Engineer: This site on an ACT domain-containing protein from Aeromicrobium combines a proline-rich N-terminal loop with helices bearing both arginines and hydrophobic side chains. How does an antibody Fv accommodate all that?

The target is: MNQQVRPRPAEAGPRAYVVTVSVTANDHGADLLTIASVLHRRGVQVVEADLARPVDGCRVFSATIVSDPARAWTVLRTLENRVDVLGADLFEALDTRVRLAS

The starting design is: VH: QVQLVQSGSELKKPGASVKVSCKASGYSITNRPMNWVRQAPGQGLEWMGWIFAKMNVATYAQGFTGRFVFSLDTSVSTAYLQISSLKAEDTAVYYCARTMPDDDEGDSTGYAMDVWGQGTTVTVSS VL: DIQMTQSPSTLSASVGDRVTITCRASQSINSYLAWYQQKPGKAPKLLIYKASTLQSGVPSRFSGSGSGTEFTLTISSLQPDDFATYYCQQGLNLPLTFGQGTKLEIK

Predicted complex (target, then binder):
């Protein structure tokens, strides 16, 4: 059991993340407005976004955001906890990618 | 009631090390970033950085990337600031401060620091 | 880095006065601004977050306004307990940064 936390050191500065969300593509499921609302409420800066065409009743939304790790983590957890979200992933776009599994 | 209680004042000689503790109660110290803020005598507030366990990262402002180390011990709900190779310019009050949770509607609170420790004075002199 | 500049640096006022302190950001911080009060020998105390939201337990004579790059803290009727130094802080980008402070002195 790890009781001492000595996390990776980093210099302050903005970071880029790619958020990928798989959603159900129905009239009352998660849609672009719903996902954009989560991003907006968490205060992240959206650089670009893409919403794939539906395939077999599912859609993939992806966005590149500029954020610190704490806001990025909160975005991921908020999306993962929605009933209409099938899955969400978060990747750091710089030198490393960080996948946070629920 | 959320509370942060810091260790007592320290008098040190140049070249020594110090470890300031910040014990949290009323919340889990892994839930929000824990900030460290420096205030030199007669000066303003300076953000040193923070530690956020959920993303396994300690972030340091420029100027604090060398001799300053943040850590947590979750078993005793305590954050630590360690300063090595102390210099006279390290003389200051050091605060820990919690990053405020998001508001009731889930909107970002903009990383305001809602609960502060009482401060630890570190004095470095010959 | 986002620089925060407060004005005035020192302000003298009498009990009962309306007092305004200004904080400017070097680039837009949306509404992610906090105001703190610090008395000598004490830790800072959060007064206002998100530019205009009053922290629990803070007297209603304190209010905040602004967005983007210009923000104000107003004390509608100054009380003796309000003698302190006031700091603004932006919370949009790391590093988090504070204004240099405004010392409020009672005449």
């Amino acid at each position: 059991m790890n009781q001492q936390v000595r996390p990776r050191p980093a210099e302050a500065g903005p970071r880029a993340y790619v958020v990928t969300v798989s959603v159900t593509a129905n009239d009352h499921g998660a849609d672009l407005l719903t996902i954009a609302s989560v991003l907006h409420r968490r205060g992240v800066q959206v650089v670009e976004a893409d919403l794939a065409r539906p395939v077999d009743g599912c859609r993939v939304f992806s966005a590149t955001i500029v954020s610190d790790p704490a806001r990025a983590w909160t975005v991921l957890r908020t999306l993962e906890n929605r009933v209409d979200v099938l899955g969400a992933d978060l990747f750091e776009a710089l030198d490393t990618r960080v996948r946070l599994a629920s | 009631q959320v509370q942060l209680v810091q260790s007592g004042s320290e008098l040190k000689k140049p070249g020594a090390s110090v470890k300031v503790s910040c014990k949290a109660s009323g919340y889990s110290i892994t839930n929000r970033p824990m900030n460290w803020v420096r205030q030199a005598p007669g000066q303003g507030l300076e953000w040193m950085g923070w530690i956020f366990a959920k993303m396994n990262v300690a972030t340091y402002a420029q100027g604090f990337t060398g001799r300053f180390v943040f850590s947590l011990d979750t078993s005793v709900s305590t954050a630590y600031l360690q300063i090595s190779s102390l210099k006279a310019e390290d003389t200051a009050v050091y605060y820990c401060a919690r990053t405020m949770p998001d508001d009731d509607e889930g909107d970002s609170t903009g990383y305001a620091m809602d609960v502060w420790g009482q401060g630890t004075t570190v004095t470095v002199s010959s | 880095d986002i620089q925060m500049t407060q004005s005035p640096s020192t302000l003298s006022a009498s009990v009962g006065d309306r007092v305004t302190i200004t904080c400017r950001a070097s680039q837009s911080i949306n509404s992610y601004l906090a105001w703190y009060q610090q008395k000598p020998g004490k830790a800072p105390k959060l007064l206002i977050y998100k530019a205009s939201t009053l922290q629990s337990g803070v007297p209603s004579r304190f209010s905040g306004s602004g967005s983007g790059t210009e923000f104000t803290l107003t004390i509608s009727s100054l009380q003796p307990d309000d003698f302190a130094t006031y700091y603004c802080q932006q919370g949009l980008n790391l590093p988090l940064t504070f204004g240099q402070g405004t010392k409020l002195e009672i005449k």

Analyst: The structures and binding outcomes here are computed, not measured. Numbering runs sequentially along each chain. Binder residues carry VH or VL; all others are the target's.

Engineer: Would adopting VH p.Phe52Val + VH p.Thr59Ile improve our hit?

Analyst: No, a large predicted setback. VH Phe52 in CDR-H2 rests against Pro69, Ala70 and Trp73, and VH Thr59 against Ala12. The candidate has no reliable pose, so contacts cannot explain the loss.

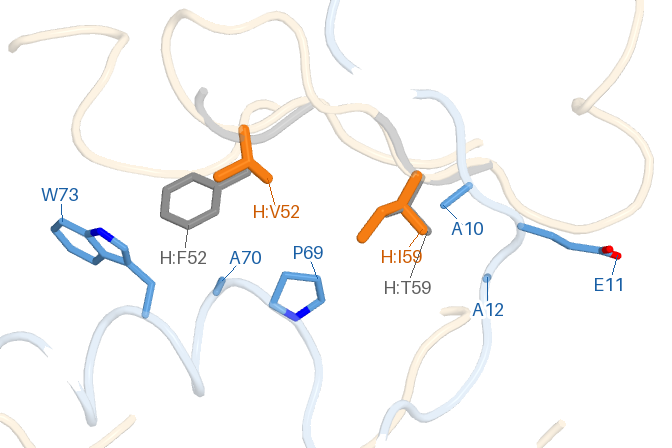
VH p.Phe52Val + VH p.Thr59Ile on the earlier pose near Ala12, Pro69 and Trp73, with old side chains gray, new ones orange and target residues blue. Dashes in these pictures mark polar contacts in a single prediction; some don't hold up in repeat predictions, and the text doesn't count them.

Engineer: What happens to binding with VH p.Thr109Asp + VL p.Tyr32Phe?

Analyst: Predicted binding improves, making this the working design. In CDR-H3, VH Thr109 has no stable contact, whereas aspartate forms a salt bridge with Arg42 and a backbone hydrogen bond to Arg71. VL Phe32 in CDR-L1 settles against Gly43 and Arg71, which tyrosine only grazes. Either change could help, despite a lost salt bridge to Arg41.

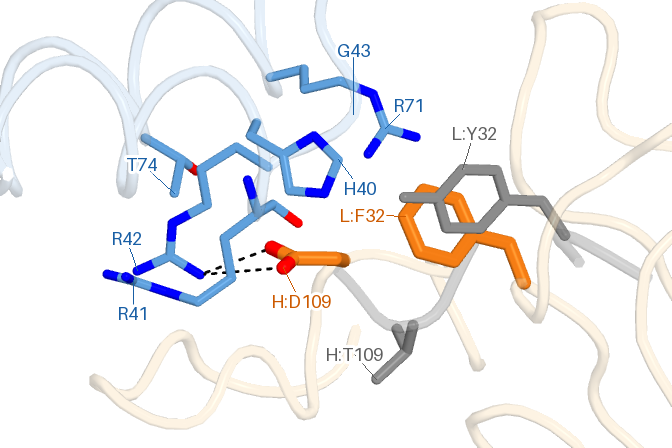
VH p.Thr109Asp + VL p.Tyr32Phe beside Arg42, Gly43 and Arg71.

Engineer: Does VH p.Tyr111Leu + VL p.Leu94Glu raise, lower or preserve binding?

Analyst: It lowers predicted binding sharply. VH Tyr111 hydrogen-bonds to Asp68 and the Arg71 backbone; leucine lacks its hydroxyl and ring. VL Leu94 lies against Ala12 and Asp68, where glutamate would plausibly be repelled. The Fv docks differently, pairing that glutamate with Arg77.

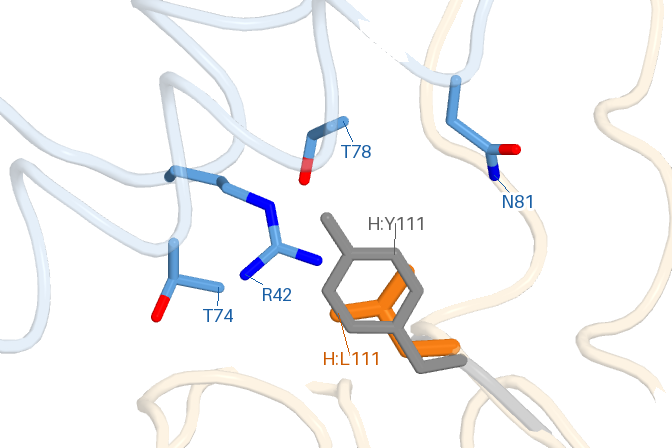
VH p.Tyr111Leu near Arg42, Thr74 and Thr78, with the old binder laid onto the new pose.

Engineer: Would switching to VH p.Asn56Met + VH p.Thr59Lys be an improvement?

Analyst: No, the model predicts a major setback. VH residue 56 trades Pro7 for Val5. VH Lys59 keeps Ala12 and reaches Pro69, but brings positive charge close to Arg15, a likely penalty.

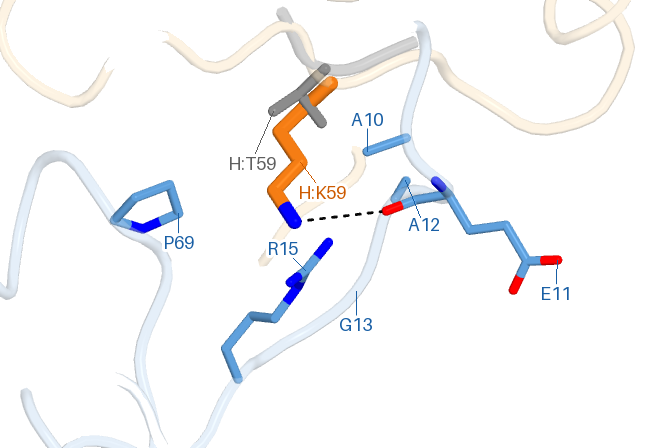
VH p.Thr59Lys near Ala12, Arg15 and Pro69.

Engineer: How does binding respond to VH p.Lys54Pro + VH p.Asp109Pro?

Analyst: It is expected to deteriorate. VH Pro54 touches Trp73 just as lysine does, but VH Pro109 gives up both Arg42 and Arg71. Losing the carboxylate seems the likelier cause.

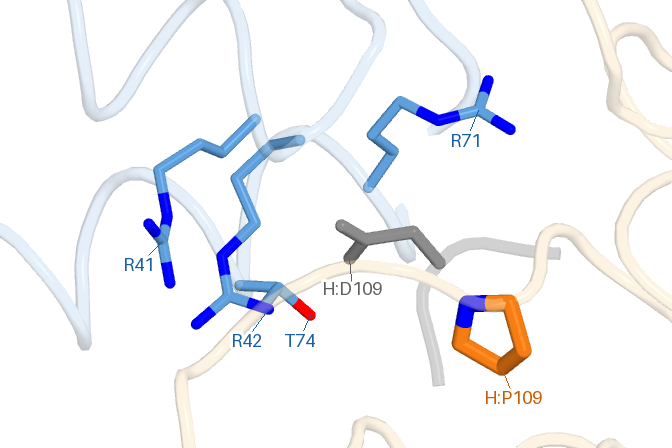
VH p.Asp109Pro near Arg42 and Arg71.

Engineer: Consider VH p.Asp102Phe + VL p.Pro95Ile. Which way does binding move?

Analyst: Far down, in the prediction. The changes remove VH Asp102's salt bridges to Arg42 and Arg77 and replace the CDR-L3 proline touching Ala12. No dependable pose emerges, leaving the cause uncertain.

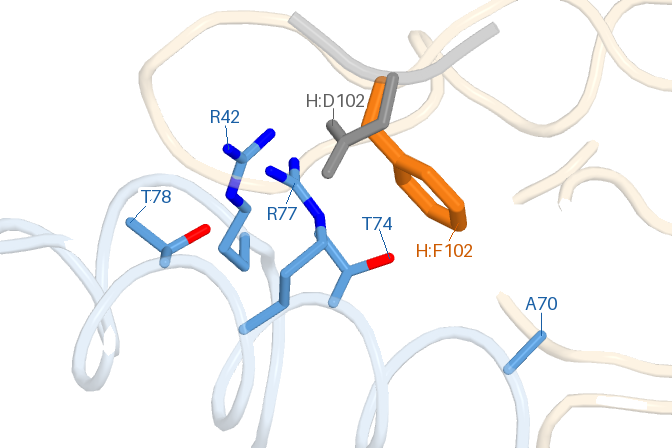
VH p.Asp102Phe on the earlier pose, near Arg42 and Arg77.

Engineer: Would VL p.Phe32Val + VL p.Pro95Leu give us a better hit?

Analyst: No, a considerable computed setback. VL Val32 loses the ring's contacts with Gly43 and Arg71, presumably being too short. VL Leu95 still meets Ala12, though removing proline may reshape its loop.

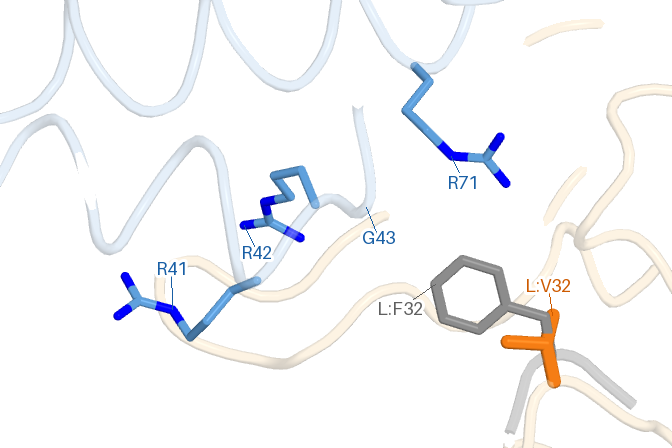
VL p.Phe32Val near Gly43 and Arg71.

Engineer: What happens when the binder carries VH p.Ala53Leu + VH p.Val57Thr?

Analyst: Modelled binding improves, and both changes enter the working design. VH Ala53 makes no lasting contact, while leucine reaches Val5 and Pro7 in the N-terminal loop. VH Thr57 retains valine's contact with Pro69, so added hydrophobic burial is a plausible, though unisolated, explanation.

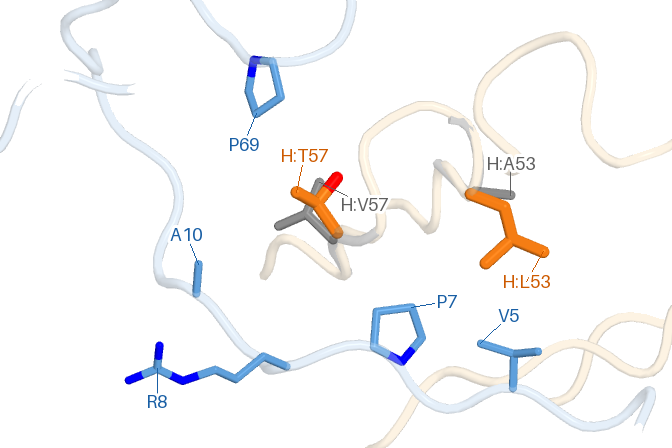
VH p.Ala53Leu + VH p.Val57Thr beside Val5, Pro7 and Pro69.

Engineer: Does VH p.Arg32Tyr + VH p.Asp109Asn strengthen, weaken or preserve binding?

Analyst: It greatly weakens predicted binding. VH residue 32 in CDR-H1 loses only a glancing contact with Thr74. VH Asn109 resembles aspartate in shape yet holds neither Arg42 nor Arg71, suggesting that charge matters here.

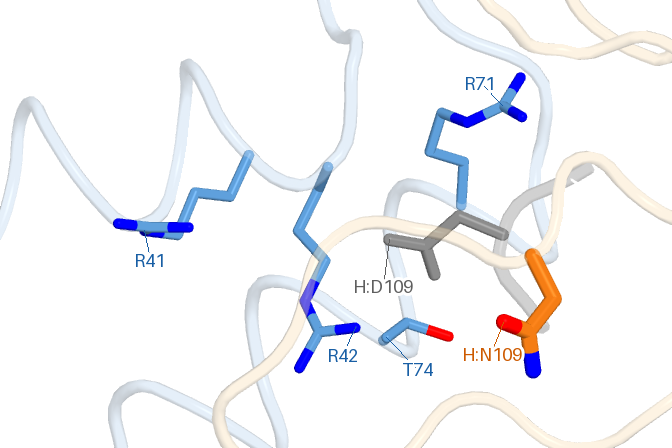
VH p.Asp109Asn near Arg42 and Arg71.

Engineer: Would trading the working design for VL p.Leu92Trp + VL p.Pro95Val help?

Analyst: No, a steep predicted setback. VL Leu92's backbone hydrogen-bonds to Arg71, which tryptophan merely brushes. VL Val95 keeps Ala12, but VL Phe32 loses Gly43 and Arg71. Either extra bulk or the missing proline may unsettle CDR-L3.

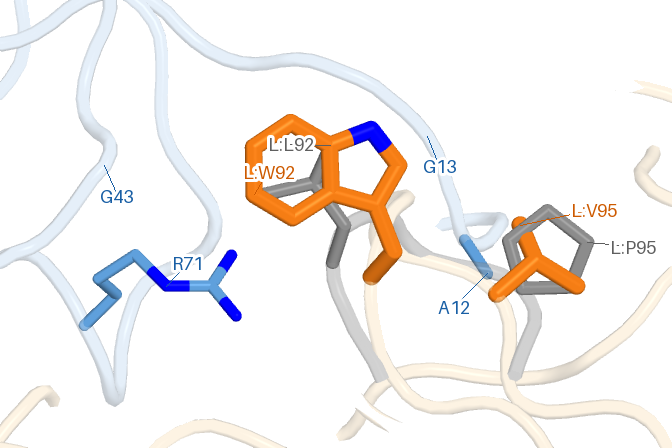
VL p.Leu92Trp + VL p.Pro95Val near Ala12, Gly43 and Arg71.

Engineer: What becomes of binding with VH p.Asp102Met + VL p.Leu92Ile?

Analyst: It is predicted to deteriorate badly. Neutral VH Met102 cannot keep the salt bridges to Arg42 and Arg77, and VL Ile92 loses the backbone bond to Arg71. The pose shifts, perhaps because both polar anchors go together.

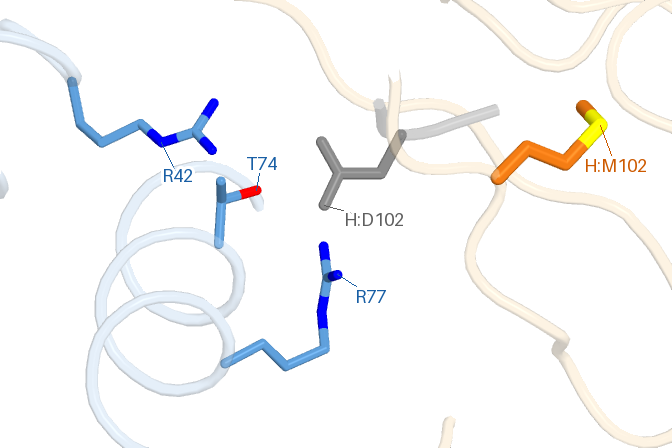
VH p.Asp102Met near Arg42 and Arg77.

Engineer: Take VH p.Phe52Ile + VH p.Asn56Gly. Does binding rise, fall or hold?

Analyst: Computed binding falls a long way. The Fv adopts another pose, with VH Ile52 on Asn81 instead of Ala70 and Trp73. VH Gly56 loses asparagine's faint contact with Pro7 and Arg8. That hydrophobic patch may need a ring, though glycine could also loosen CDR-H2.

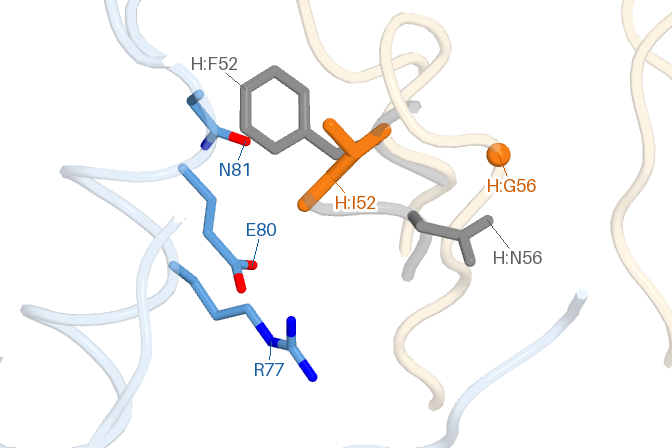
VH p.Phe52Ile + VH p.Asn56Gly near Arg77 and Asn81, with the old binder laid onto the new pose.

Engineer: Would VH p.Met55Tyr + VH p.Asp103Ser improve on the working design?

Analyst: No, a large modelled setback. Flexible VH Met55 nestles among Tyr17, Pro69, Trp73 and Leu90. Tyrosine, apparently a poorer fit, meets only Ala70 and Trp73. VH Ser103 also drops a backbone hydrogen bond to Arg42.

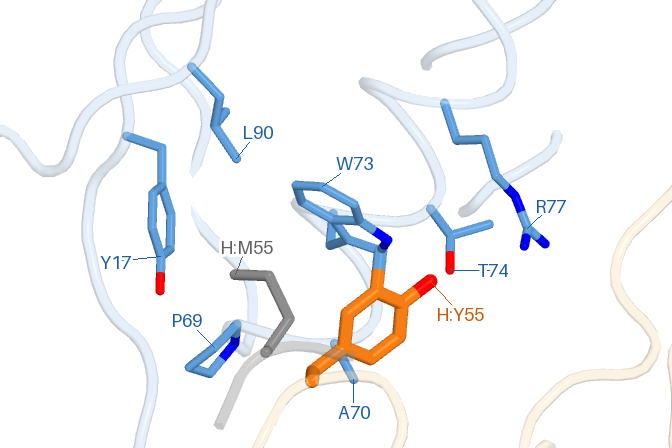
VH p.Met55Tyr near Tyr17, Pro69, Trp73 and Leu90.

Engineer: How does binding fare with VH p.Lys54Pro + VH p.Thr59Leu?

Analyst: It is predicted to improve, so this becomes the working design. VH Pro54 preserves the Trp73 contact. VH Leu59 extends threonine's Ala12 contact to Ala10 and Pro69, spanning loop and helix without introducing charge. That may explain the gain, even though VH Asp102 releases Arg77.

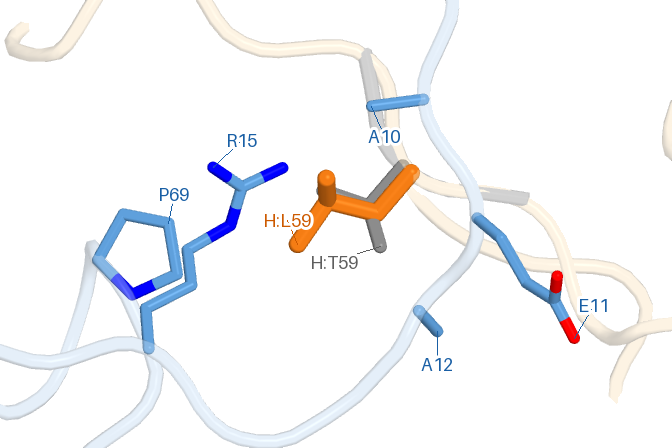
VH p.Thr59Leu beside Ala10, Ala12 and Pro69.

Engineer: Does VH p.Phe52Val + VH p.Thr57Leu raise, lower or maintain binding?

Analyst: It lowers expected binding drastically. Both original residues touch Pro69, and the phenylalanine also covers Ala70 and Trp73. Without a credible pose, contacts offer no explanation, but every candidate lacking VH Phe52 fares badly.

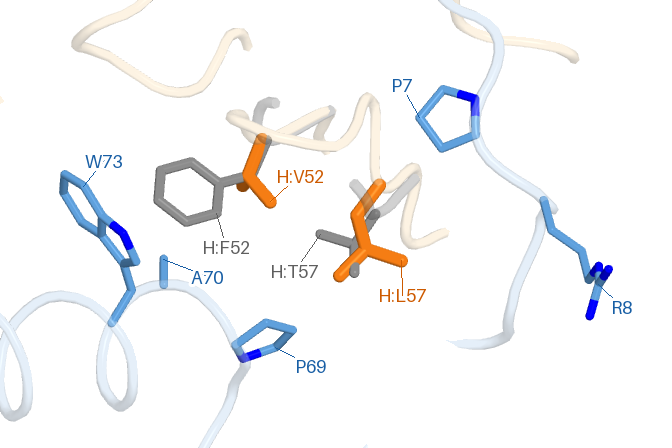
VH p.Phe52Val + VH p.Thr57Leu on the earlier pose, near Pro69, Ala70 and Trp73.

Engineer: Would moving to VH p.Ile51Val + VH p.Leu59Trp improve our hit?

Analyst: No, a predicted setback. VH Val51 still touches Pro7. VH Trp59 keeps Ala10 and Ala12 but loses Pro69, as does VH Thr57, suggesting the indole fits less well than leucine.

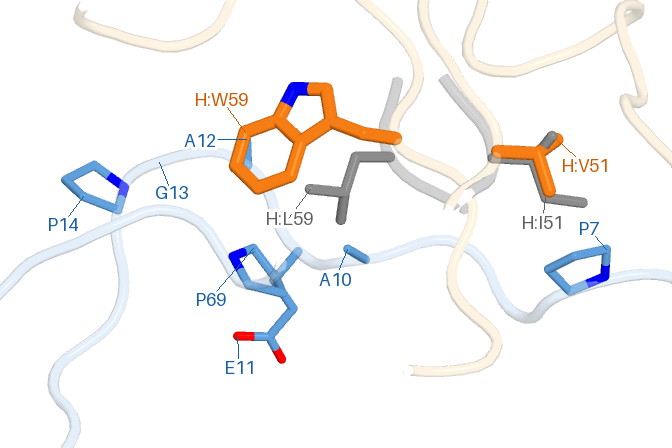
VH p.Ile51Val + VH p.Leu59Trp near Pro7, Ala12 and Pro69.

Engineer: Which design comes out best?

Analyst: The one carrying VH p.Ala53Leu + VH p.Lys54Pro + VH p.Val57Thr + VH p.Thr59Leu + VH p.Thr109Asp + VL p.Tyr32Phe. It is predicted to bind far better than the start, with a confidently modelled interface.

Its sequence is: VH: QVQLVQSGSELKKPGASVKVSCKASGYSITNRPMNWVRQAPGQGLEWMGWIFLPMNTALYAQGFTGRFVFSLDTSVSTAYLQISSLKAEDTAVYYCARTMPDDDEGDSDGYAMDVWGQGTTVTVSS VL: DIQMTQSPSTLSASVGDRVTITCRASQSINSFLAWYQQKPGKAPKLLIYKASTLQSGVPSRFSGSGSGTEFTLTISSLQPDDFATYYCQQGLNLPLTFGQGTKLEIK

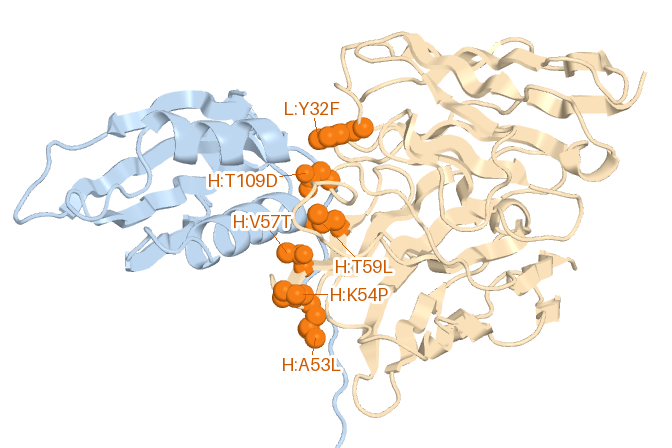
The final complex, with the target pale blue, the binder pale orange and side chains differing from the start as orange spheres.

Engineer: What does this target want from a binder?

Analyst: The predictions favor hydrophobic CDR-H2 side chains: aromatic VH Phe52 and flexible VH Met55 around Pro69 and Trp73, VH Leu53 on Val5, and VH Leu59 between Ala12 and Pro69. Backbone hydrogen bonds from VH residues 58, 60, 72 and 74 hold the N-terminal loop.

On the charged side, they favor aspartates at VH 102 and 109 for Arg42, VH Tyr111 for Asp68, and VL Phe32 with an undisturbed CDR-L3 backbone for Arg71.

Since changes come in pairs, individual effects remain inferences. Still, the predictions argue against neutralizing those aspartates, shrinking those rings, replacing VL Leu92 or VL Pro95, introducing acid at VL 94, or putting positive charge or excess bulk at VH 59.